The target is a lipoprotein from Burkholderiales.

Target sequence: MSKYYRGARIALAAAALATLAACANMAQIPPGTPYADVQAQFGRPNFECPQANGGRRVIWTQQPMGQYAWGTNVGADGRVGPVVPLLTDAHFKVLSEGEWGPDRVRCEFGPPAKIEEAGLGEKREVVWSYRYKENGVWNSLMYVYMSRDGNRLTHFHPGPDPMYDDDRLMWH

Starting binder sequence: MSEMAIAFFNLQRKMYRYYLSGKGDPDALQAVFEEGRAVDLDKLDDFVNYFDYILSKILERMAQ

Folding the sequences together gives this model.
């Protein structure tokens, strides 16, 4: 018997797209809004880090498959600061100042889409990739490099995101 | 978007296509890099870093 389609599996891909509209409204949250109200409206963040002032940083990330993440700092008083997009060219430039380790990067930008290694022998580094819109338009990854032992940021650069290259799919 | 930014992006896509094809080699990748060296200095660092990333992936595969 030849294989025939059973129907309902096609709907699973469409359901994954329905969750993205809420992210467009996060920029409208006033600073000082109680965190409980932000969470009631936008759901639980999927990443959190403690902060030294008794507050926390909270992140709603679409990684690994989406291109956006939003974050805010929640003060000890339970109120949010500005709710801002995290995966932008301007924000990634903070990595060029000061010392960065993996925990600090993860708290700043959330978990990456992918962690891999690149380089041979003594030049091998750990590479974190963040899926994002470069210049607001290009489907790119931001490559963030950690030292061989994984403990210190060494450099970063963007590049095209292979997930959005149809030629890759056609040639297998 | 400037013409130079589009050119950089397209050259970077050409680089990863060399790697994804399984046929990429360092000499072919170097030729793509030389096309990009003539563009705006402000974007050259990102272009060089991406070239080094793709080159490292090709060399890793060759060392297997």
């Amino acid at each position: 018997m030849s294989k025939y389609y059973r129907g309902a599996r096609i709907a699973l891909a469409a359901a994954a797209l329905a969750t993205l509209a809420a992210c467009a409204n996060m920029a409208q949250i006033p600073p000082g809004t109680p965190y409980a109200d932000v969470q009631a409206q936008f759901g639980r963040p999927n990443f959190e880090c403690p902060q030294a002032n008794g507050g926390r940083r909270v992140i709603w990330t679409q990684q690994p498959m989406g291109q956006y993440a939003w974050g805010t700092n929640v003060g000890a008083d339970g109120r949010v600061g500005p709710v801002v997009p995290l995966l932008t060219d301007a924000h990634f430039k903070v990595l060029s100042e000061g010392e960065w380790g993996p925990d600090r990067v993860r708290c700043e930008f959330g978990p990456p889409a992918k962690i891999e290694e690149a380089g041979l022998g003594e030049k091998r580094e750990v590479v974190w990739s963040y899926r994002y819109k470069e210049n607001g338009v290009w489907n790119s990854l931001m490559y963030v490099y950690m030292s061989r032992d994984g403990n210190r940021l060494t450099h970063f650069h963007p590049g095209p995101d292979p997930m959005y290259d149809d030629d890759r799919l056609m040639w297998h | 978007m400037s013409e130079m930014a589009i050119a950089f992006f397209n050259l970077q896509r050409k680089m990863y296509r060399y790697y994804l094809s399984g046929k990429g080699d360092p000499d072919a990748l170097q030729a793509v890099f030389e096309e990009g060296r003539a563009v705006d200095l402000d974007k050259l660092d990102d272009f060089v870093n991406y070239f080094d990333y793709i080159l490292s992936k090709i060399l890793e595969r060759m060392a297997q």

All structures and changes in binding described here come from computational prediction, and none has been measured in the lab.

Step 1 makes two swaps in the starting binder, A5L and Y50V. A5, in helix 1, rests against the target's W138, while Y50, in helix 3, lies across the target's Y143, H157, G159 and P160. The result is a large predicted loss, and the variant cannot be placed on the target with confidence. Valine is probably too short to cover the tyrosine's patch, though leucine may also crowd W138.

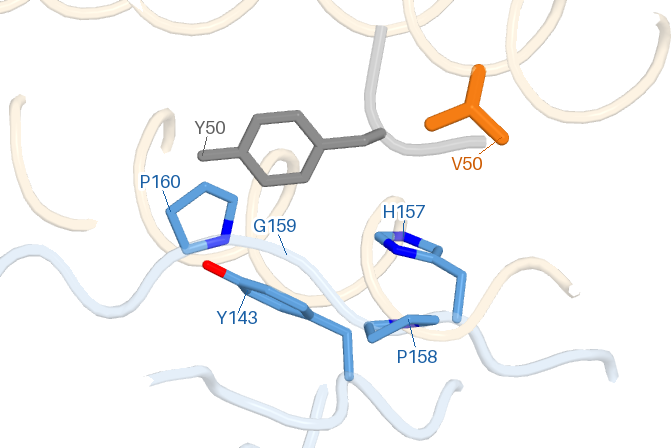
Y50V beside the target's Y143, H157 and P160, with the old side chain in gray, the new one in orange and target residues in blue. Only one of the repeated predictions is pictured each time, with dashes for its possible hydrogen bonds; the text goes by what most predictions agree on, which may be fewer bonds.

Step 2 tries F9Y and E60K on the template, the best design so far, which is still the starting binder. F9 touches the target's W138 and P160; E60 touches target L120 and hydrogen-bonds to the backbone of G119. This is a far poorer predicted binder, with no reliable bound position. A hydroxyl in a nonpolar contact or the reversed charge could each be responsible.

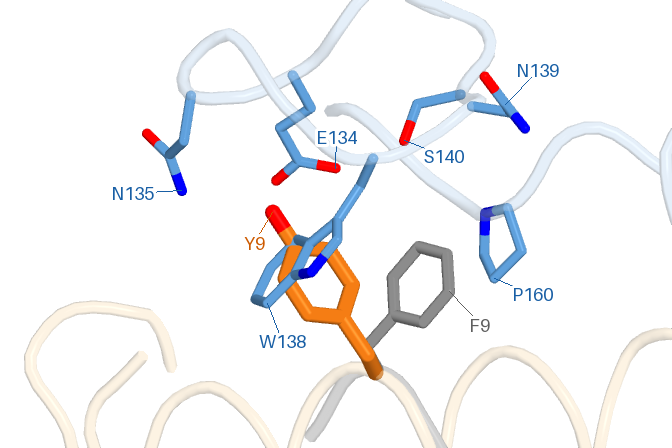
F9Y with the target's W138, S140 and P160.

In step 3, M1P changes the binder's first residue, which sits in a loop against the target's N135 and W138. A large predicted loss follows, and the complex becomes uncertain. The long, flexible methionine may supply packing that proline cannot replace in this template.

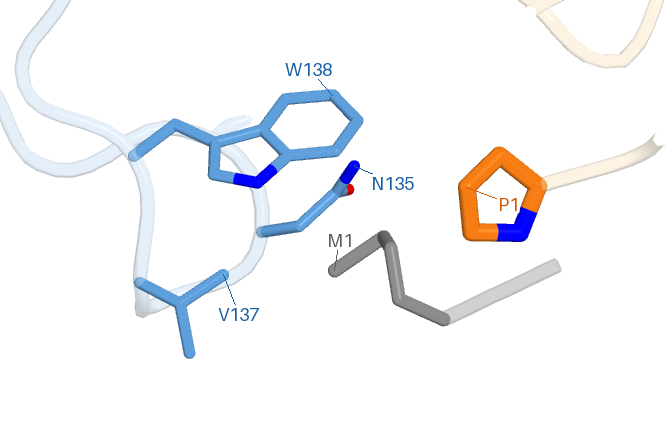
M1P near the target's N135, V137 and W138.

Step 4 pairs Y16F with Y53V. Y16, in helix 1, lies on the target's P160, P162 and D165 and hydrogen-bonds to D165. Y53, in helix 3, lies on the target's E116, A118 and Y143 and hydrogen-bonds to E116. The pair makes a much poorer predicted binder that finds no clear seat on the target. Each swap removes a hydroxyl bonded to a carboxylate, so either could plausibly do the damage.

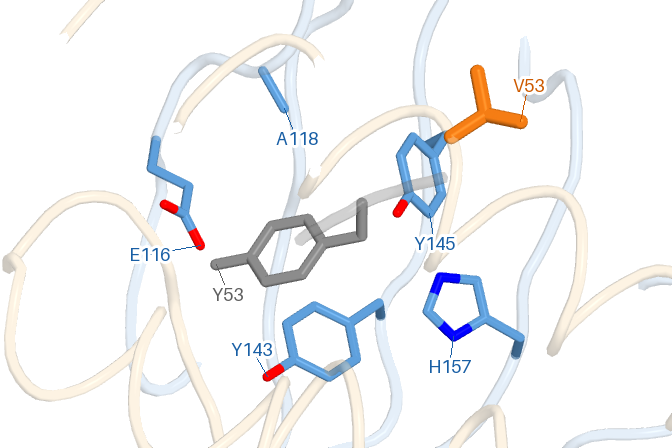
Y53V among the target's E116, A118 and Y143.

Step 5 is D40G, at a binder loop position with no lasting target contact. It brings a predicted gain, and the variant becomes the template. G40 makes no steady contact either, so the interface does not explain the result. Glycine may let the loop bend more easily, or losing a negative charge may help near an acidic site.

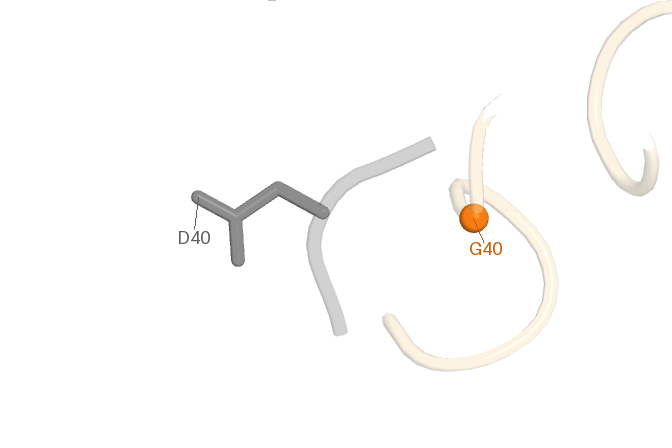
D40G, with no target residue close enough to be drawn.

Step 6 applies Y16L to the tyrosine that covers the target's P160 and P162 and bonds to D165. The predicted loss is large, leaving no dependable model of the complex. Leucine is hydrophobic but has neither a flat ring to lay on the prolines nor a hydroxyl for the aspartate, which is the likely reason.

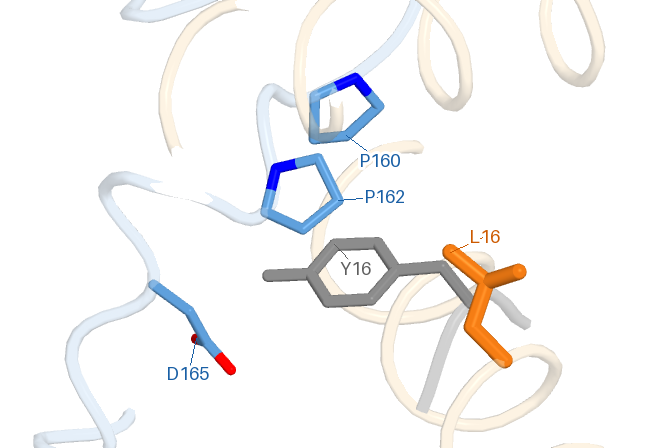
Y16L beside the target's P160, P162 and D165.

Step 7 combines Q12F and R17K in helix 1. Q12 touches the target's P160, and R17 forms salt bridges with the target's D165 and D167. Together they give a far poorer predicted binder whose placement is unresolved. Phenylalanine may be too bulky beside P160, or lysine may fail to span two aspartates as arginine's broad guanidinium group does.

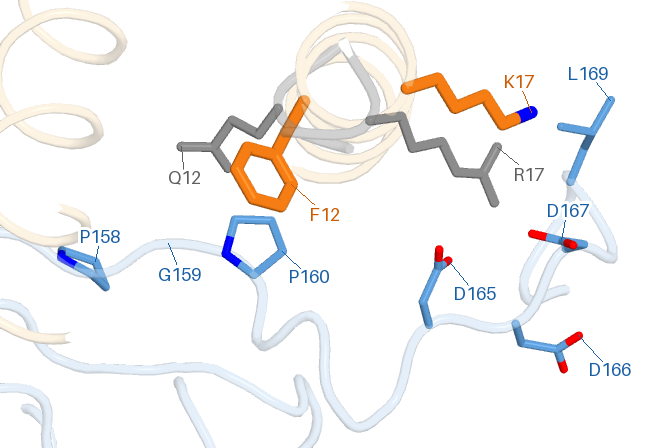
Q12F and R17K with the target's P160, D165 and D167.

Step 8 makes the swap L59W in helix 3, where the leucine only grazes the target's L120. The outcome is a large predicted loss, with no convincing bound arrangement. So light a contact hardly accounts for this; the big indole may clash with the target's loop or disturb the binder's own packing.

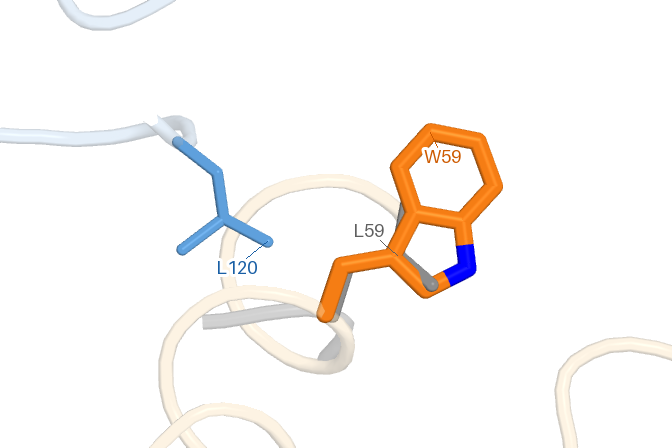
L59W next to the target's L120.

In step 9, R17K comes with N49D. R17 pairs with the target's D165 and D167, and N49, in helix 3, leans on the target's H157. The variant is a much poorer predicted binder and has no trustworthy position on the target. R17K is shared with step 7, which casts suspicion on it, but neither step separates it from its partner.

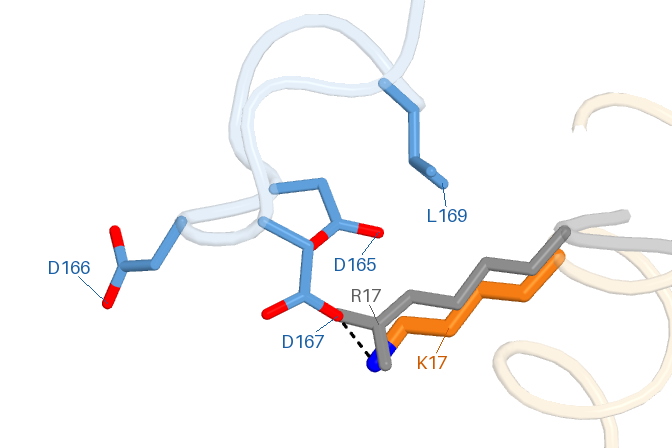
R17K near the target's D165, D166 and D167.

Step 10 joins I6L and Y53H. I6, in helix 1, touches the target's H172, while Y53 bonds to target E116 and covers A118 and Y143. The two bring a large predicted loss, and the new contacts cannot be read reliably. Histidine may be too short to reach E116 as tyrosine does, although I6L could contribute.

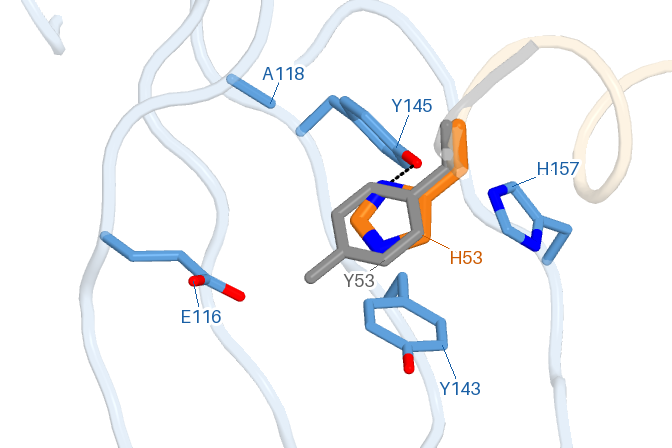
Y53H with the target's E116, A118 and Y143.

Step 11 takes N49D alone, replacing the asparagine that rests on the target's H157. This is a far poorer predicted binder. D49 still touches H157 and also meets target H155, so lost packing is not the explanation. The two side chains are nearly the same shape, which points to the added negative charge or the loss of the amide's hydrogen-bond donor. This swap could also be enough to account for step 9.

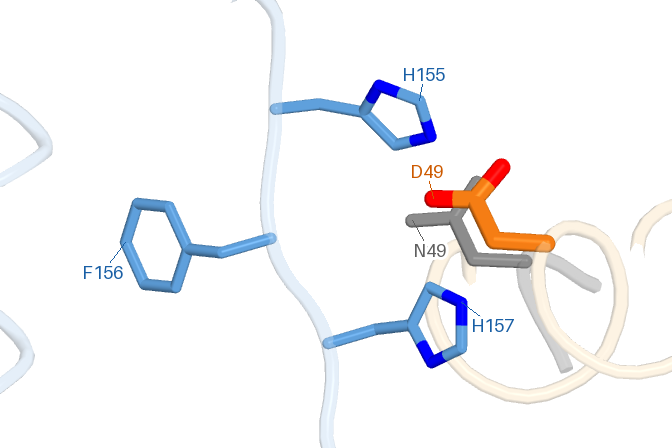
N49D beside the target's H155, F156 and H157.

Step 12 puts Y16L together with Y53H, changing the tyrosines that hydrogen-bond to the target's D165 and E116, respectively. A large predicted loss results, with no settled binding mode. Y16L does as much by itself in step 6, so little can be inferred about the histidine.

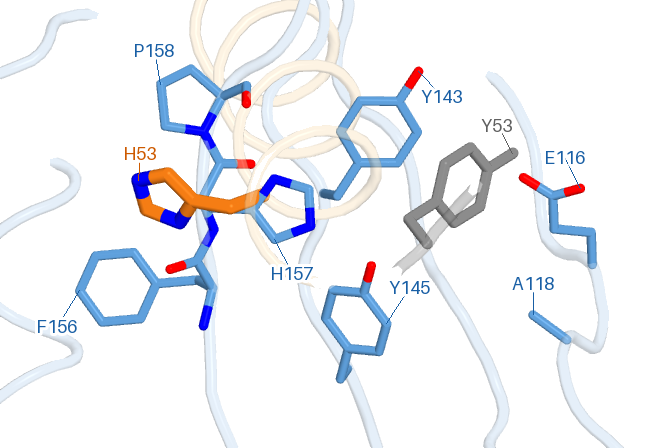
Y53H among the target's E116, Y143 and H157.

Step 13 introduces M1P and F9W. In the template, M1 touches the target's W138, and F9 touches both W138 and P160. The variant is a better predicted binder, and both swaps are carried forward. P1 and W9 keep the same partners as the residues they replace. Tryptophan's wider ring may fill the space between W138 and P160 more fully. M1P alone is a large predicted loss in step 3, which suggests that F9W supplies the benefit, but that earlier template lacks G40 and F9W is not tested singly here.

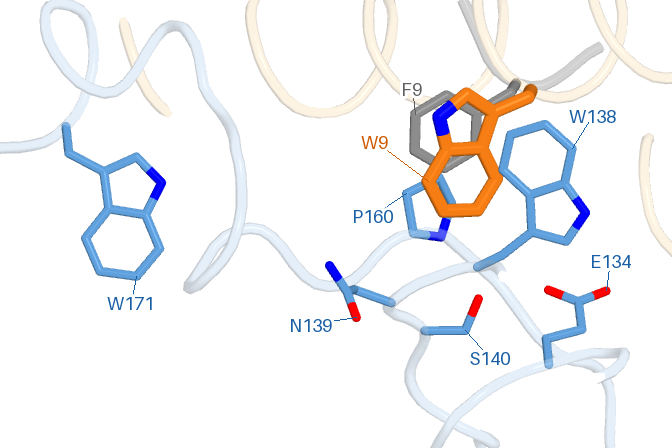
F9W with the target's W138, N139, S140 and P160.

Step 14 tests W9V, at the tryptophan now lying against the target's W138 and P160. It gives a predicted loss. V9 keeps W138 but no longer reaches P160. Elsewhere, the binder's P1, S56 and A63 lose touch with the target's W138, A118 and L120, respectively, while binder E60 picks up L120. A large ring at position 9 seems to be what links the two target residues.

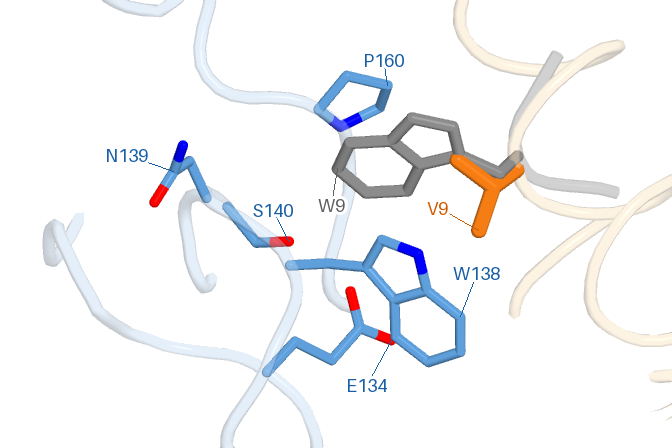
W9V near the target's W138 and P160.

Step 15 couples D46L with Y53T in helix 3. D46 sits against the target's P158, and Y53 meets the target's E116 and Y143. The predicted loss is large, and where the binder would sit is unclear. Threonine has a hydroxyl but probably holds it too near the backbone to reach E116; the share due to D46L is unknown.

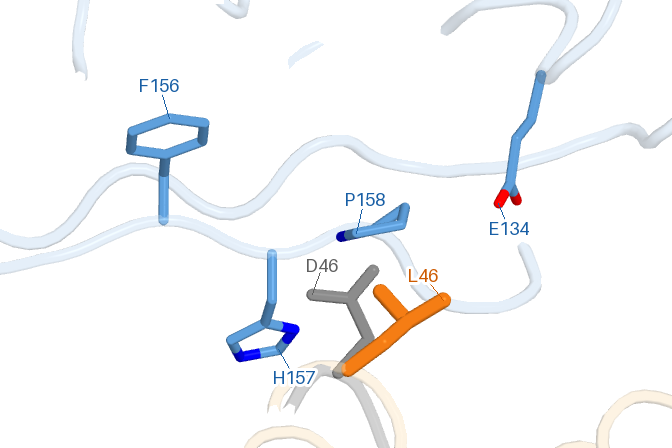
D46L beside the target's F156, H157 and P158.

Step 16 makes Y16L in the template that now carries P1 and W9, where Y16 still contacts the target's P160, P162 and D165. As before, it yields a much poorer predicted binder with no well-defined complex. The swaps nearer the N-terminus apparently cannot make up for this ring and its hydrogen bond.

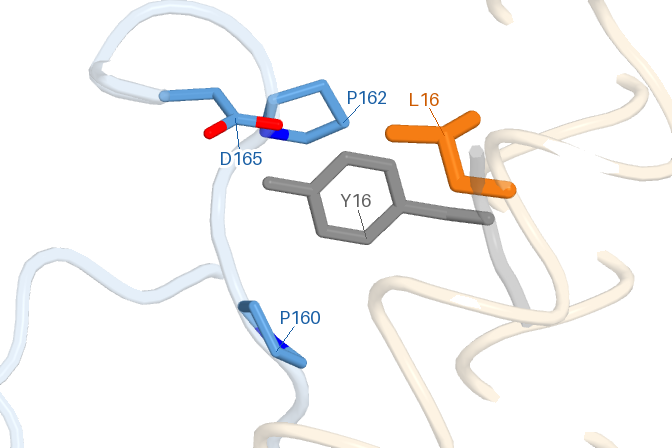
Y16L with the target's P160, P162 and D165.

Step 17 is the single swap Y53I, at the tyrosine that bonds to the target's E116 and rests on Y143. It causes a large predicted loss, and no bound position can be trusted. A branched aliphatic side chain offers neither the ring nor the far-reaching hydroxyl. A need for both would also fit the variants with valine, histidine and threonine here.

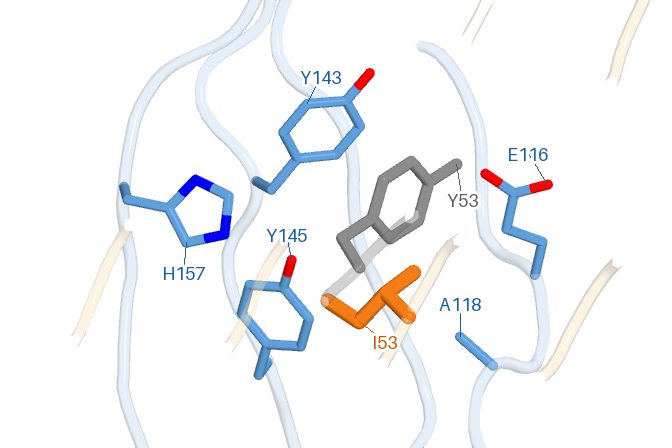
Y53I near the target's E116, A118 and Y143.

Step 18 makes the swap F8R in helix 1, where the phenylalanine has no consistent contact with the target. The result is a better predicted binder, and the swap is kept. R8 forms a salt bridge with the target's E134. The binder's A5 and I6 also gain contact with target W138, and binder D46 with target H157. Meanwhile, binder R13 loses its salt bridge to target D165, and binder S56 and A63 leave target A118 and L120. The new charge pair, made from a previously idle position, is the likely source of the gain.

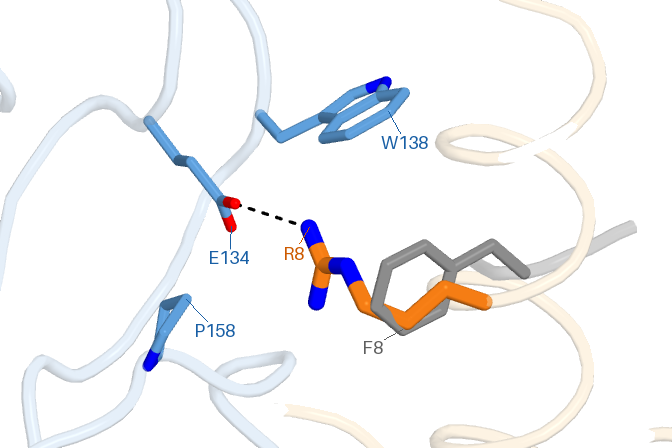
F8R beside the target's E134, W138 and P158.

The best design overall carries M1P, F8R, F9W and D40G. It is a far better predicted binder than the start, and its interface is modelled with confidence.

Final binder sequence: PSEMAIARWNLQRKMYRYYLSGKGDPDALQAVFEEGRAVGLDKLDDFVNYFDYILSKILERMAQ

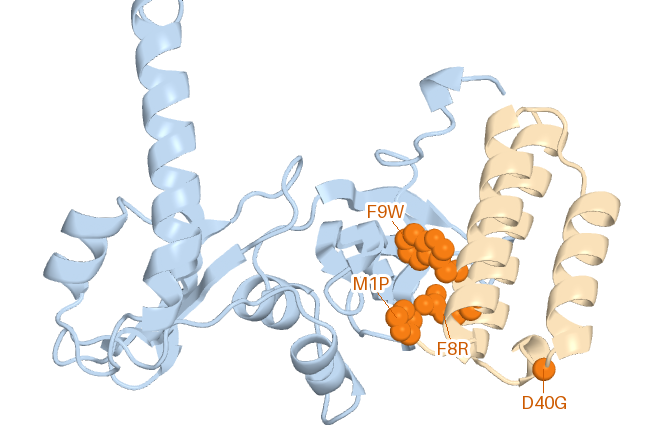
The whole final complex, with the target in pale blue, the binder in pale orange and the side chains that differ from the start as orange spheres.

For this target, the predictions favor a binder that lays aromatic rings from helices 1 and 3 across the strands and offers positive charges to the surrounding acidic residues. The best-supported needs are tyrosine at binder position 16, for the target's P160, P162 and D165; tyrosine at 53, for the target's E116 and Y143; and a large ring such as tryptophan at 9, for the target's W138 and P160. Single swaps also favor arginine at 8, facing target E134, neutral asparagine at 49, by target H157, and glycine in the loop at 40. The binder's Y50, spanning target Y143 and P160, and its R17, bridging target D165 and D167, look worth keeping, though they are changed only in paired swaps.

The predictions argue against smaller aliphatic side chains at binder positions 9, 16 and 53, aspartate at 49 and tryptophan at 59. Proline at position 1 depends on context: it is a large predicted loss in the starting binder, yet is tolerated alongside W9 and G40.